The target is a pentapeptide repeat-containing protein from Actinomycetes.

Target sequence: MAPHRQTFVDCLLRDVDFAGAALTGVSFPGTTLDGVDFTKATLTRVDLSEATALGITSGVAALKGATISTPQLLDIAPALAQHIGLTVKDA

Starting nanobody, numbered sequentially along the chain: QVKLQESGGGLVQPGGSLRLSCASSVPISSFDSMGWYRQAPGKQRELVAGILGSGHTFYADSVKGRFTISRDDAKNTVFLQMNSLTTEDTAVYYCNAQTVDDDDLYNYWGQGTQVTVSS

Every structure and binding change described here is a computer's prediction rather than an experimental observation.

What happens if we change the nanobody's serine 33 to glycine and valine 100 to leucine?

Prediction: The modelled interface deteriorates. In the starting design, Ser33 in CDR1 hydrogen-bonds to the target's Gln6, and Val100 in CDR3 rests against the target's Arg5. Glycine has no hydroxyl to offer, and leucine is bulkier than valine. Either could matter, but the mutant's position on the target is too uncertain to tell.

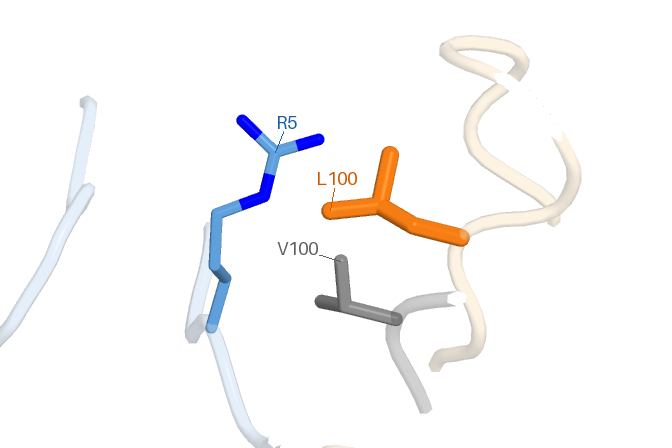
Valine 100 to leucine beside target Arg5, with the old side chain gray, the new one orange and the target blue. Throughout, dashed lines are the polar contacts of just the one model drawn; the text counts only contacts that most of the models share.

How about aspartate 32 to proline, phenylalanine 58 to leucine, aspartate 103 to tyrosine and leucine 105 to alanine?

Prediction: This mutant should bind far more weakly, and it has no reliable pose. Asp32 only grazes the target, but Phe58 in CDR2 lies against target Phe8 and Phe18, Asp103 forms a salt bridge with target Arg5, and Leu105 covers target Thr7. Removing a charge while trimming hydrophobic side chains may cost too much at once.

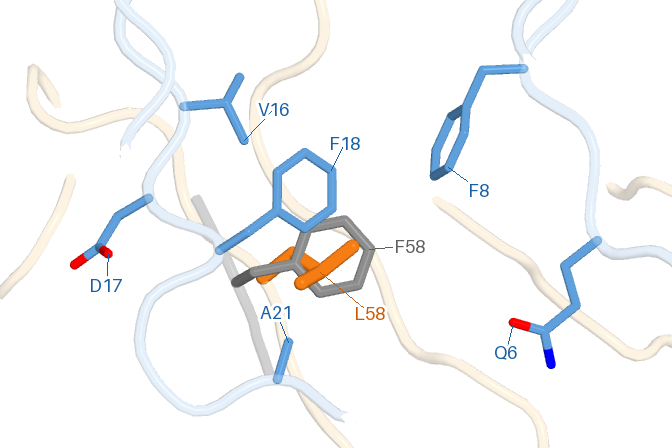
Phenylalanine 58 to leucine, near target Phe8, Val16 and Phe18.

Suppose we change phenylalanine 58 to asparagine, aspartate 101 to isoleucine, aspartate 102 to glycine and asparagine 107 to alanine?

Prediction: The modelled interface deteriorates sharply, leaving no trustworthy placement. The three CDR3 residues have little or no contact to lose. Suspicion therefore falls on position 58, where a polar amide would suit the target's phenylalanines poorly.

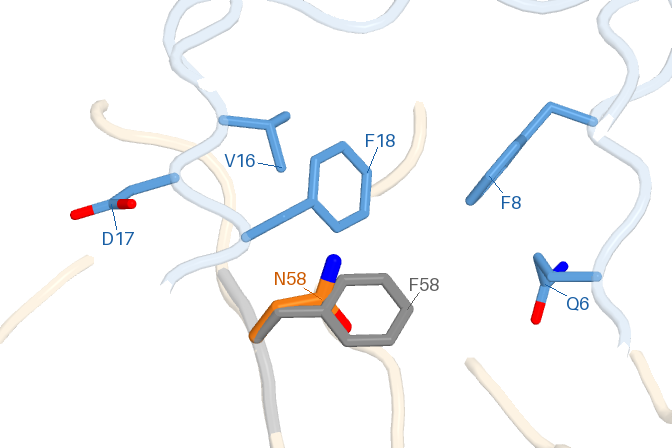
Phenylalanine 58 to asparagine, laid onto the earlier pose near target Phe8 and Phe18.

What follows from serine 33 to glutamine, phenylalanine 58 to aspartate and aspartate 102 to arginine?

Prediction: Much weaker binding is expected, and the docking is uncertain. Asp102 has no steady partner, while glutamine may not reproduce Ser33's bond to target Gln6. Aspartate 58 would put a charge against aromatic rings, close to the target's own Asp17, which is a plausible penalty.

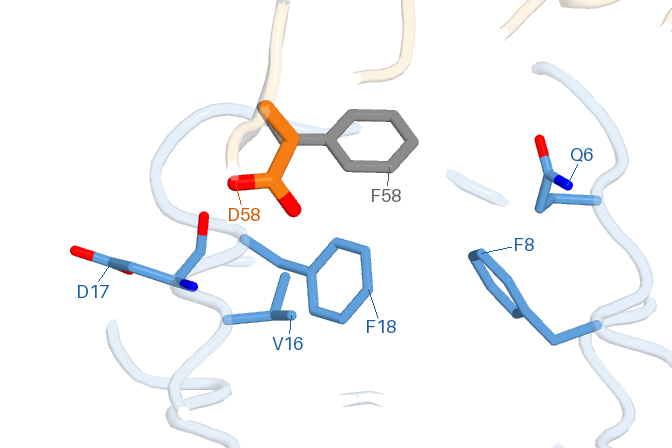
Phenylalanine 58 to aspartate, laid onto the earlier pose near target Phe8, Asp17 and Phe18.

And if phenylalanine 58 to asparagine comes with valine 100 to isoleucine, aspartate 101 to tyrosine and aspartate 102 to glycine?

Prediction: Again the modelled interface deteriorates greatly, with no settled pose. Isoleucine keeps position 100 hydrophobic, and neither aspartate holds the target steadily. The recurring loss of a nonpolar residue at 58 is the likeliest cause, though it is never tested alone.

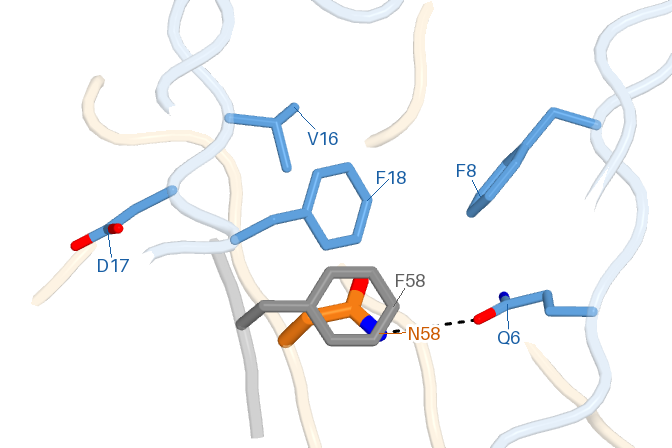
Phenylalanine 58 to asparagine, near target Phe8, Val16 and Phe18.

What do serine 33 to glycine, aspartate 102 to glycine and asparagine 107 to leucine do together?

Prediction: The mutant is predicted to bind much more weakly and cannot be placed with confidence. Ser33's bond to target Gln6 is the only firm contact given up, as Asn107 just brushes target Val9. The glycines may also loosen their loops.

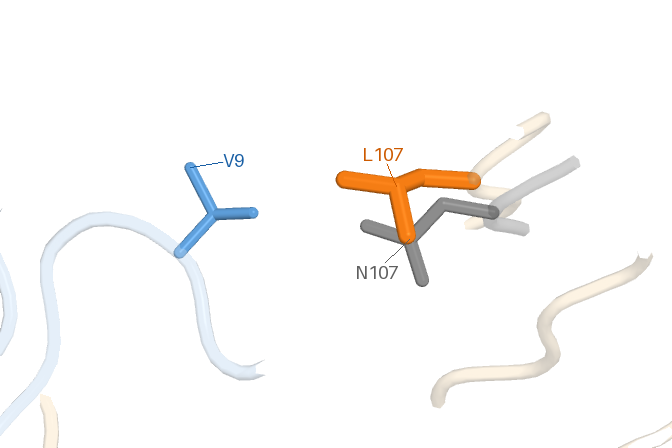
Asparagine 107 to leucine, beside target Val9.

What about asparagine 107 to leucine alone?

Prediction: The modelled interface improves, and this mutant becomes the current lead. Leu107 in CDR3 packs against target Val9, a hydrophobic pairing that apparently outweighs the loss of framework Arg45's hydrogen bond to the Val9 backbone. The previous result thus points to one or both glycines.

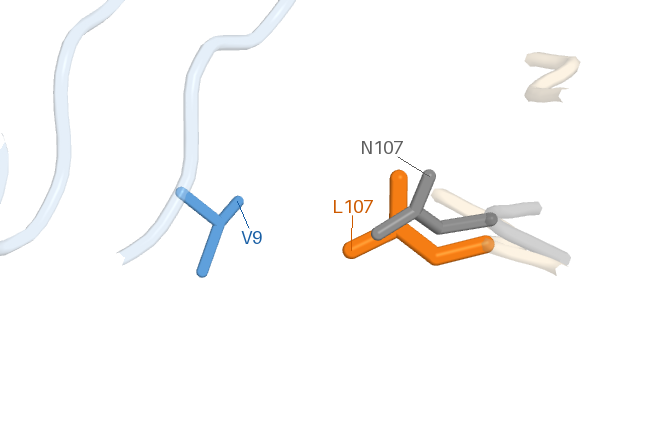
Asparagine 107 to leucine on its own, beside target Val9.

Keeping Leu107, what if we change serine 33 to threonine and aspartate 103 to asparagine?

Prediction: Binding is expected to be weaker than the current lead's, and the pose is unclear. Threonine keeps a hydroxyl for target Gln6 but adds a branch, while asparagine lacks the charge for the salt bridge to target Arg5. We cannot separate their effects.

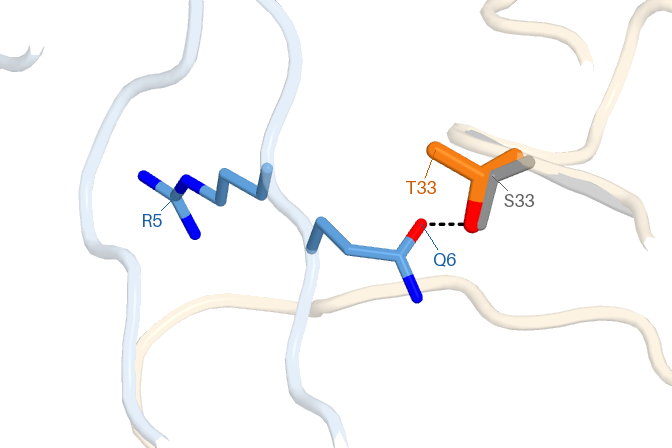
Serine 33 to threonine, near target Arg5 and Gln6.

Where do phenylalanine 58 to asparagine, tyrosine 59 to valine and leucine 105 to tyrosine take us?

Prediction: The modelled interface deteriorates severely, and no dependable pose emerges. Tyr59 only skims target residues 15 to 17. More likely problems are the polar residue facing target Phe8 and Phe18, and a large ring where Leu105 meets target Thr7.

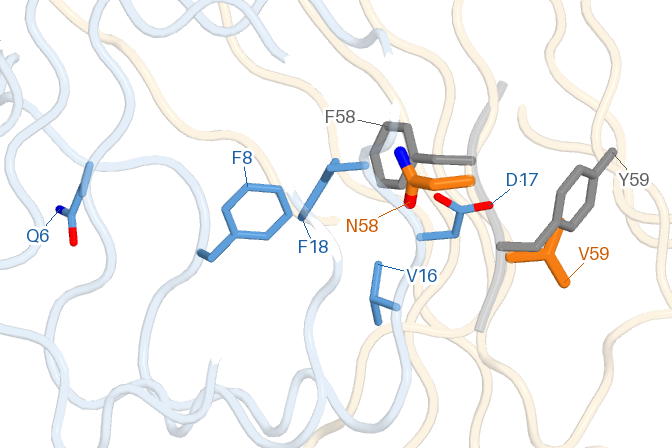
Phenylalanine 58 to asparagine and tyrosine 59 to valine, near target Phe8, Asp17 and Phe18.

How does the nanobody respond to aspartate 32 to serine, glutamine 98 to leucine and leucine 105 to tyrosine?

Prediction: It is predicted to bind far more weakly, in an undetermined orientation. Asp32 makes only glancing contact, but Gln98 in CDR3 hydrogen-bonds to the backbone of target Thr7, which a leucine side chain cannot do. Tyr105 might crowd the same spot.

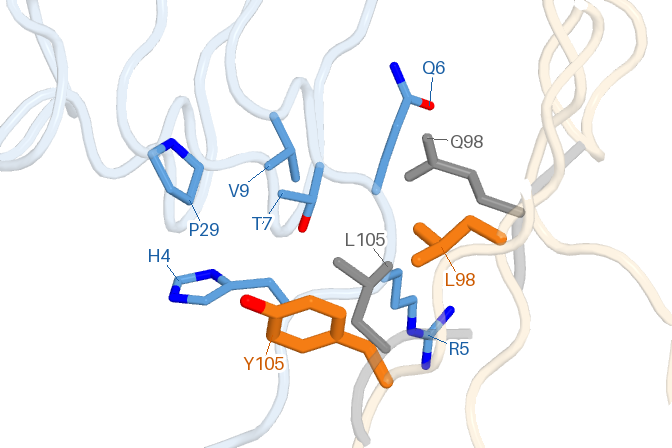
Leucine 105 to tyrosine and glutamine 98 to leucine, near target Gln6, Thr7 and Val9.

What would you expect from serine 33 to tyrosine with valine 100 to glutamine?

Prediction: Tighter binding is predicted, so both substitutions enter the current lead. Tyr33 trades serine's hydrogen bond for packing against target Gln6 and Phe8. Gln100 still lies along target Arg5, and its amide reaches the backbone of target Pro3. Leu107 also gains contact with target Thr7. The longer side chains seem to cover more of the target's N-terminal loop, though neither can claim the credit alone.

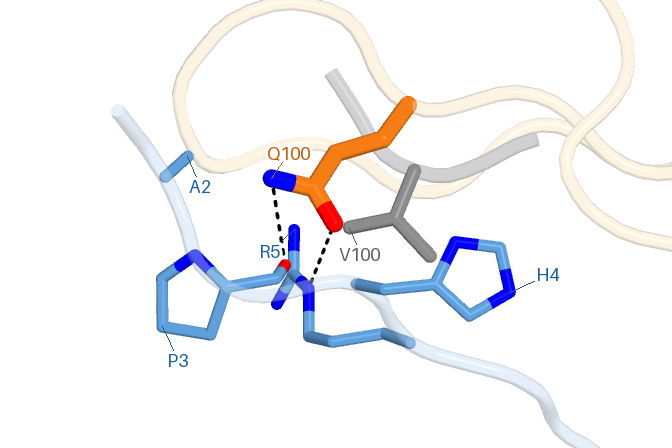
Valine 100 to glutamine, near target Pro3, His4 and Arg5.

What comes of aspartate 32 to proline, tyrosine 33 to phenylalanine and tyrosine 59 to aspartate?

Prediction: The modelled interface deteriorates steeply and loses its well-defined pose. In the current lead, Asp32 hydrogen-bonds to target His4, and Tyr59 pairs backbone to backbone with target Asp17. Proline would remove the first bond, and Asp59 would bring like charges together. Phe33 keeps the ring, so the missing hydroxyl need not be to blame.

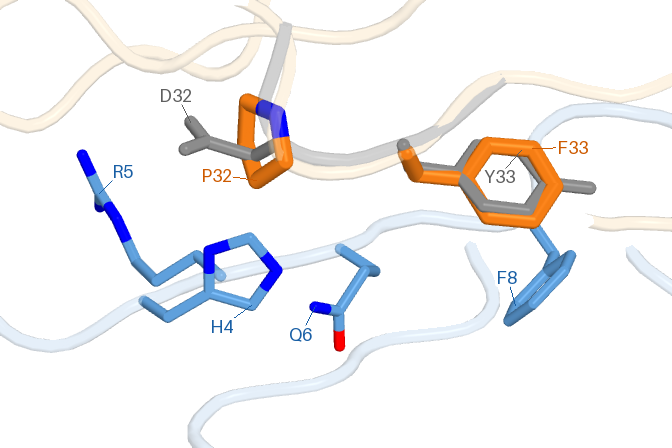
Aspartate 32 to proline and tyrosine 33 to phenylalanine, laid onto the earlier pose near target His4, Gln6 and Phe8.

What of serine 29 to arginine, phenylalanine 31 to leucine, serine 54 to glutamate and tyrosine 59 to valine?

Prediction: The modelled interface improves, and all four pass into the current lead. The contacts do not explain why. Arg29 has no steady partner, Leu31 and Glu54 merely brush target His4, and Val59 loses the backbone bond to target Asp17. Leu105 gains packing on target Gln6, but salt bridges from framework Glu46 and Lys64 to target Arg14 and Asp17, respectively, disappear.

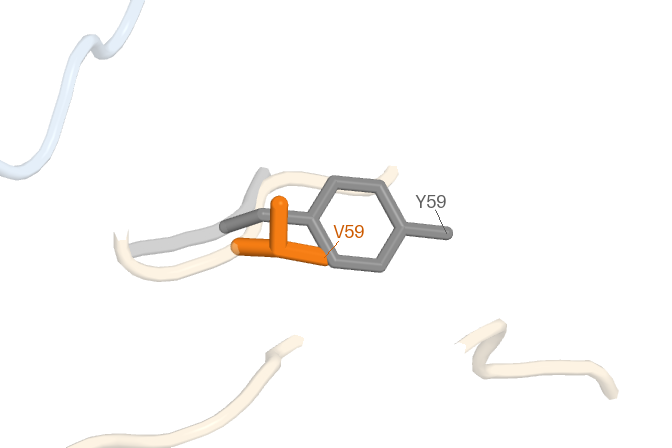
Tyrosine 59 to valine, with no target residue close enough to be drawn.

What happens with just tyrosine 33 to histidine?

Prediction: This mutant should bind much more weakly. His33 still touches target Gln6, and Gln100 gains contact with target His4. However, Leu52 and Leu105 both come away from Gln6, and His56 loses a hydrogen bond to the backbone of target Ala21. The smaller, more polar ring may give the surrounding loops less support.

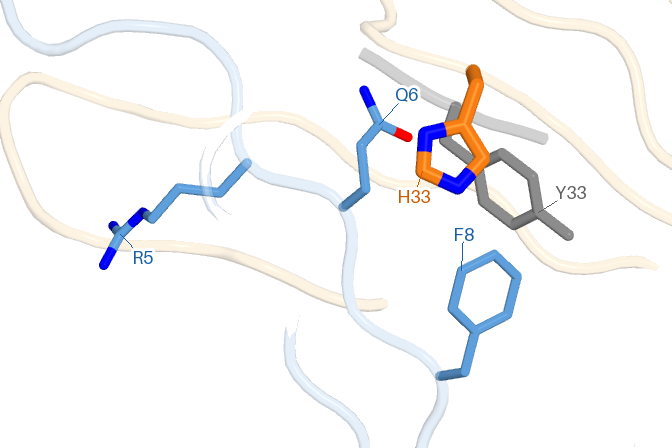
Tyrosine 33 to histidine, near target Arg5, Gln6 and Phe8.

Suppose we combine phenylalanine 58 to isoleucine, valine 59 to tyrosine and aspartate 102 to glycine?

Prediction: The mutant is predicted to bind more tightly and becomes the current lead. Ile58 keeps the packing on target Phe8 and Phe18, so a ring is not essential there. Restored Tyr59 regains its backbone bond to target Asp17, and Lys64's salt bridge returns. Gly102 only grazes target Arg5, but Gln100 now hydrogen-bonds to that arginine. Asp32 exchanges packing on target His4 for a backbone bond with target Gln6, while His56 loses its bond to target Ala21. The gain belongs to the combination.

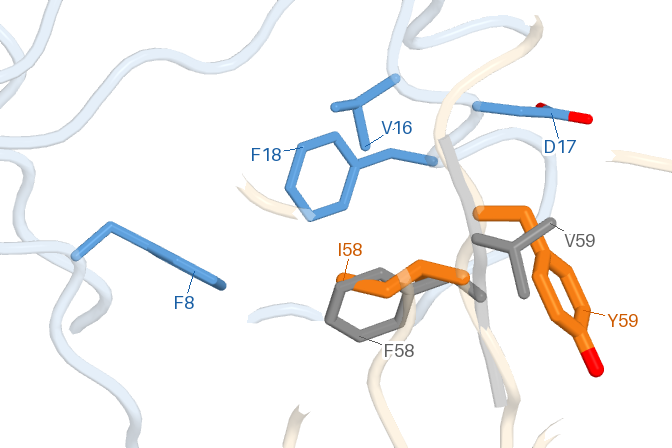
Phenylalanine 58 to isoleucine and valine 59 to tyrosine, near target Phe8, Asp17 and Phe18.

How do leucine 31 to threonine and glutamate 54 to aspartate fare?

Prediction: The modelled interface deteriorates markedly, with no credible docking. Both original residues sit lightly against target His4, and Glu54 also skims target Ala22. Such faint contacts do not account for so large a loss.

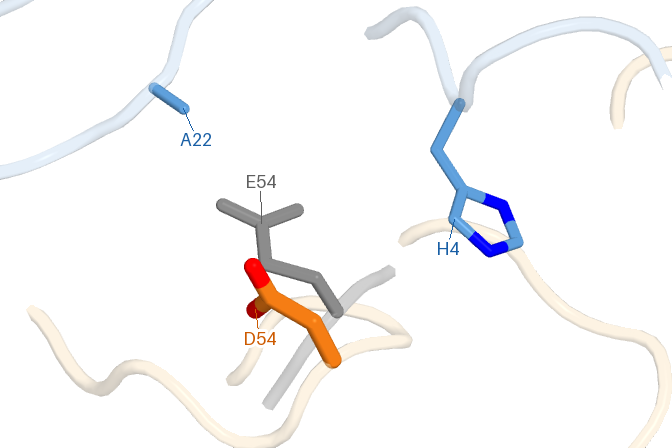
Glutamate 54 to aspartate, laid onto the earlier pose near target His4 and Ala22.

What if we change histidine 56 to leucine, glutamine 98 to threonine and leucine 107 to serine?

Prediction: Far weaker binding is expected. Leu56 in CDR2 keeps contact with target Ala21 but loses histidine's packing on Gly20 and its bond to the Ala19 backbone. Thr98, probably too short, drops the backbone bond to target Thr7, and Ser107 retains only target Val9. Asp32 and Gln100 also lose hydrogen bonds to the target's N-terminal loop, although Glu46 recovers its salt bridge.

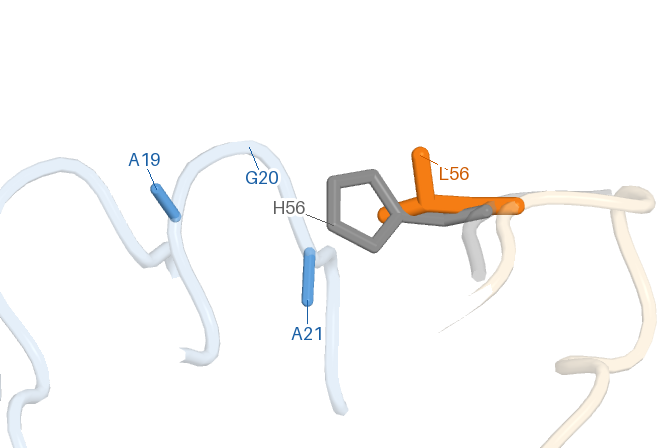
Histidine 56 to leucine, near target Ala19, Gly20 and Ala21.

What do we get from leucine 52 to phenylalanine and leucine 105 to arginine?

Prediction: The modelled interface deteriorates heavily. Phe52 keeps target Gln6 and adds Leu23, but Arg105 abandons leucine's packing on target Arg5, Gln6 and Thr7 for a bond to the Gly25 backbone. Glu54 and Gln98 gain contacts, while Asp32, Tyr59 and Gln100 lose hydrogen bonds. A positive charge may be unwelcome so near the target's Arg5.

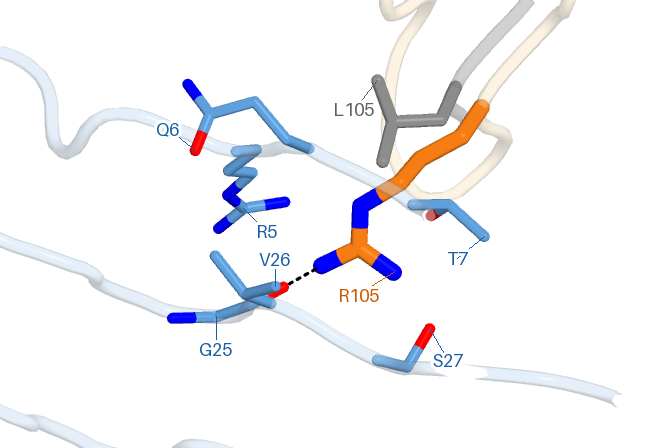
Leucine 105 to arginine, near target Arg5, Thr7 and Gly25.

And what about glutamate 54 to threonine?

Prediction: The mutant is predicted to bind more weakly, so the current lead stands. Thr54 still brushes target His4 but no longer reaches Ala22. Glutamate's length or charge may help, though contacts this light are thin evidence.

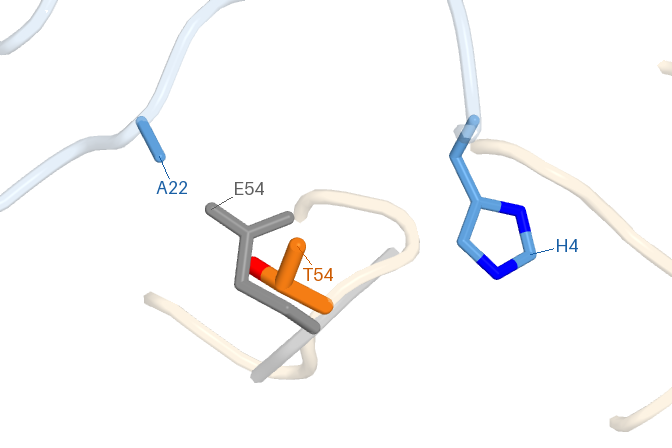
Glutamate 54 to threonine, near target His4 and Ala22.

The best design overall is therefore the current lead, which carries Arg29, Leu31, Tyr33, Glu54, Ile58, Gln100, Gly102 and Leu107. Its interface is confidently modelled, and it is predicted to bind far more tightly than the starting nanobody.

Final sequence: QVKLQESGGGLVQPGGSLRLSCASSVPIRSLDYMGWYRQAPGKQRELVAGILGEGHTIYADSVKGRFTISRDDAKNTVFLQMNSLTTEDTAVYYCNAQTQDGDDLYLYWGQGTQVTVSS

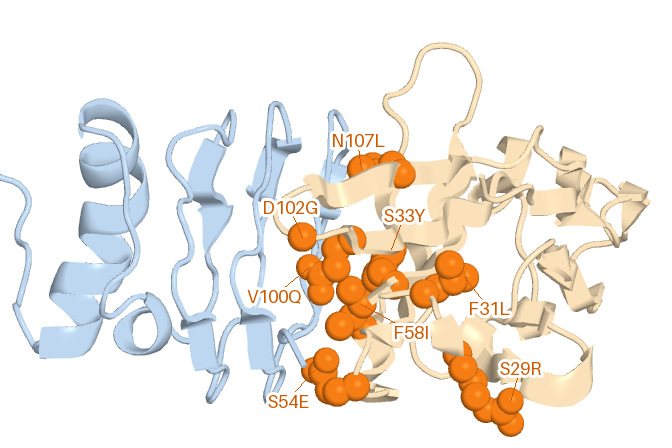
The final complex, with the target pale blue, the nanobody pale orange and side chains that differ from the start as orange spheres.

What, then, does this target want from a binder? The predictions favor nonpolar packing on its exposed hydrophobic residues: isoleucine or phenylalanine at nanobody position 58 against target Phe8 and Phe18, Tyr33 against target Gln6 and Phe8, Leu105 along target residues 5 to 7, and Leu107 on target Val9. They also favor polar side chains that reach the target's loops, with Asp32 bonding to His4, and Gln100, Gln98 and His56 bonding to the backbones of Pro3, Thr7 and Ala19, respectively.

The framework carries the rest of the modelled interface, although no substitution tests it. Nanobody Arg45 and Leu47 pair with the backbone of target Leu12, and Asp61 with that of target Asp15, while Lys64 joins CDR2's Tyr59 in holding target Asp17.

Substitutions tested alone argue against histidine at 33 and threonine at 54. Combined mutants suggest, less certainly, avoiding polar or charged residues at 58, tyrosine or arginine at 105, proline at 32, and any replacement that removes the hydrogen bonds of His56 or Gln98.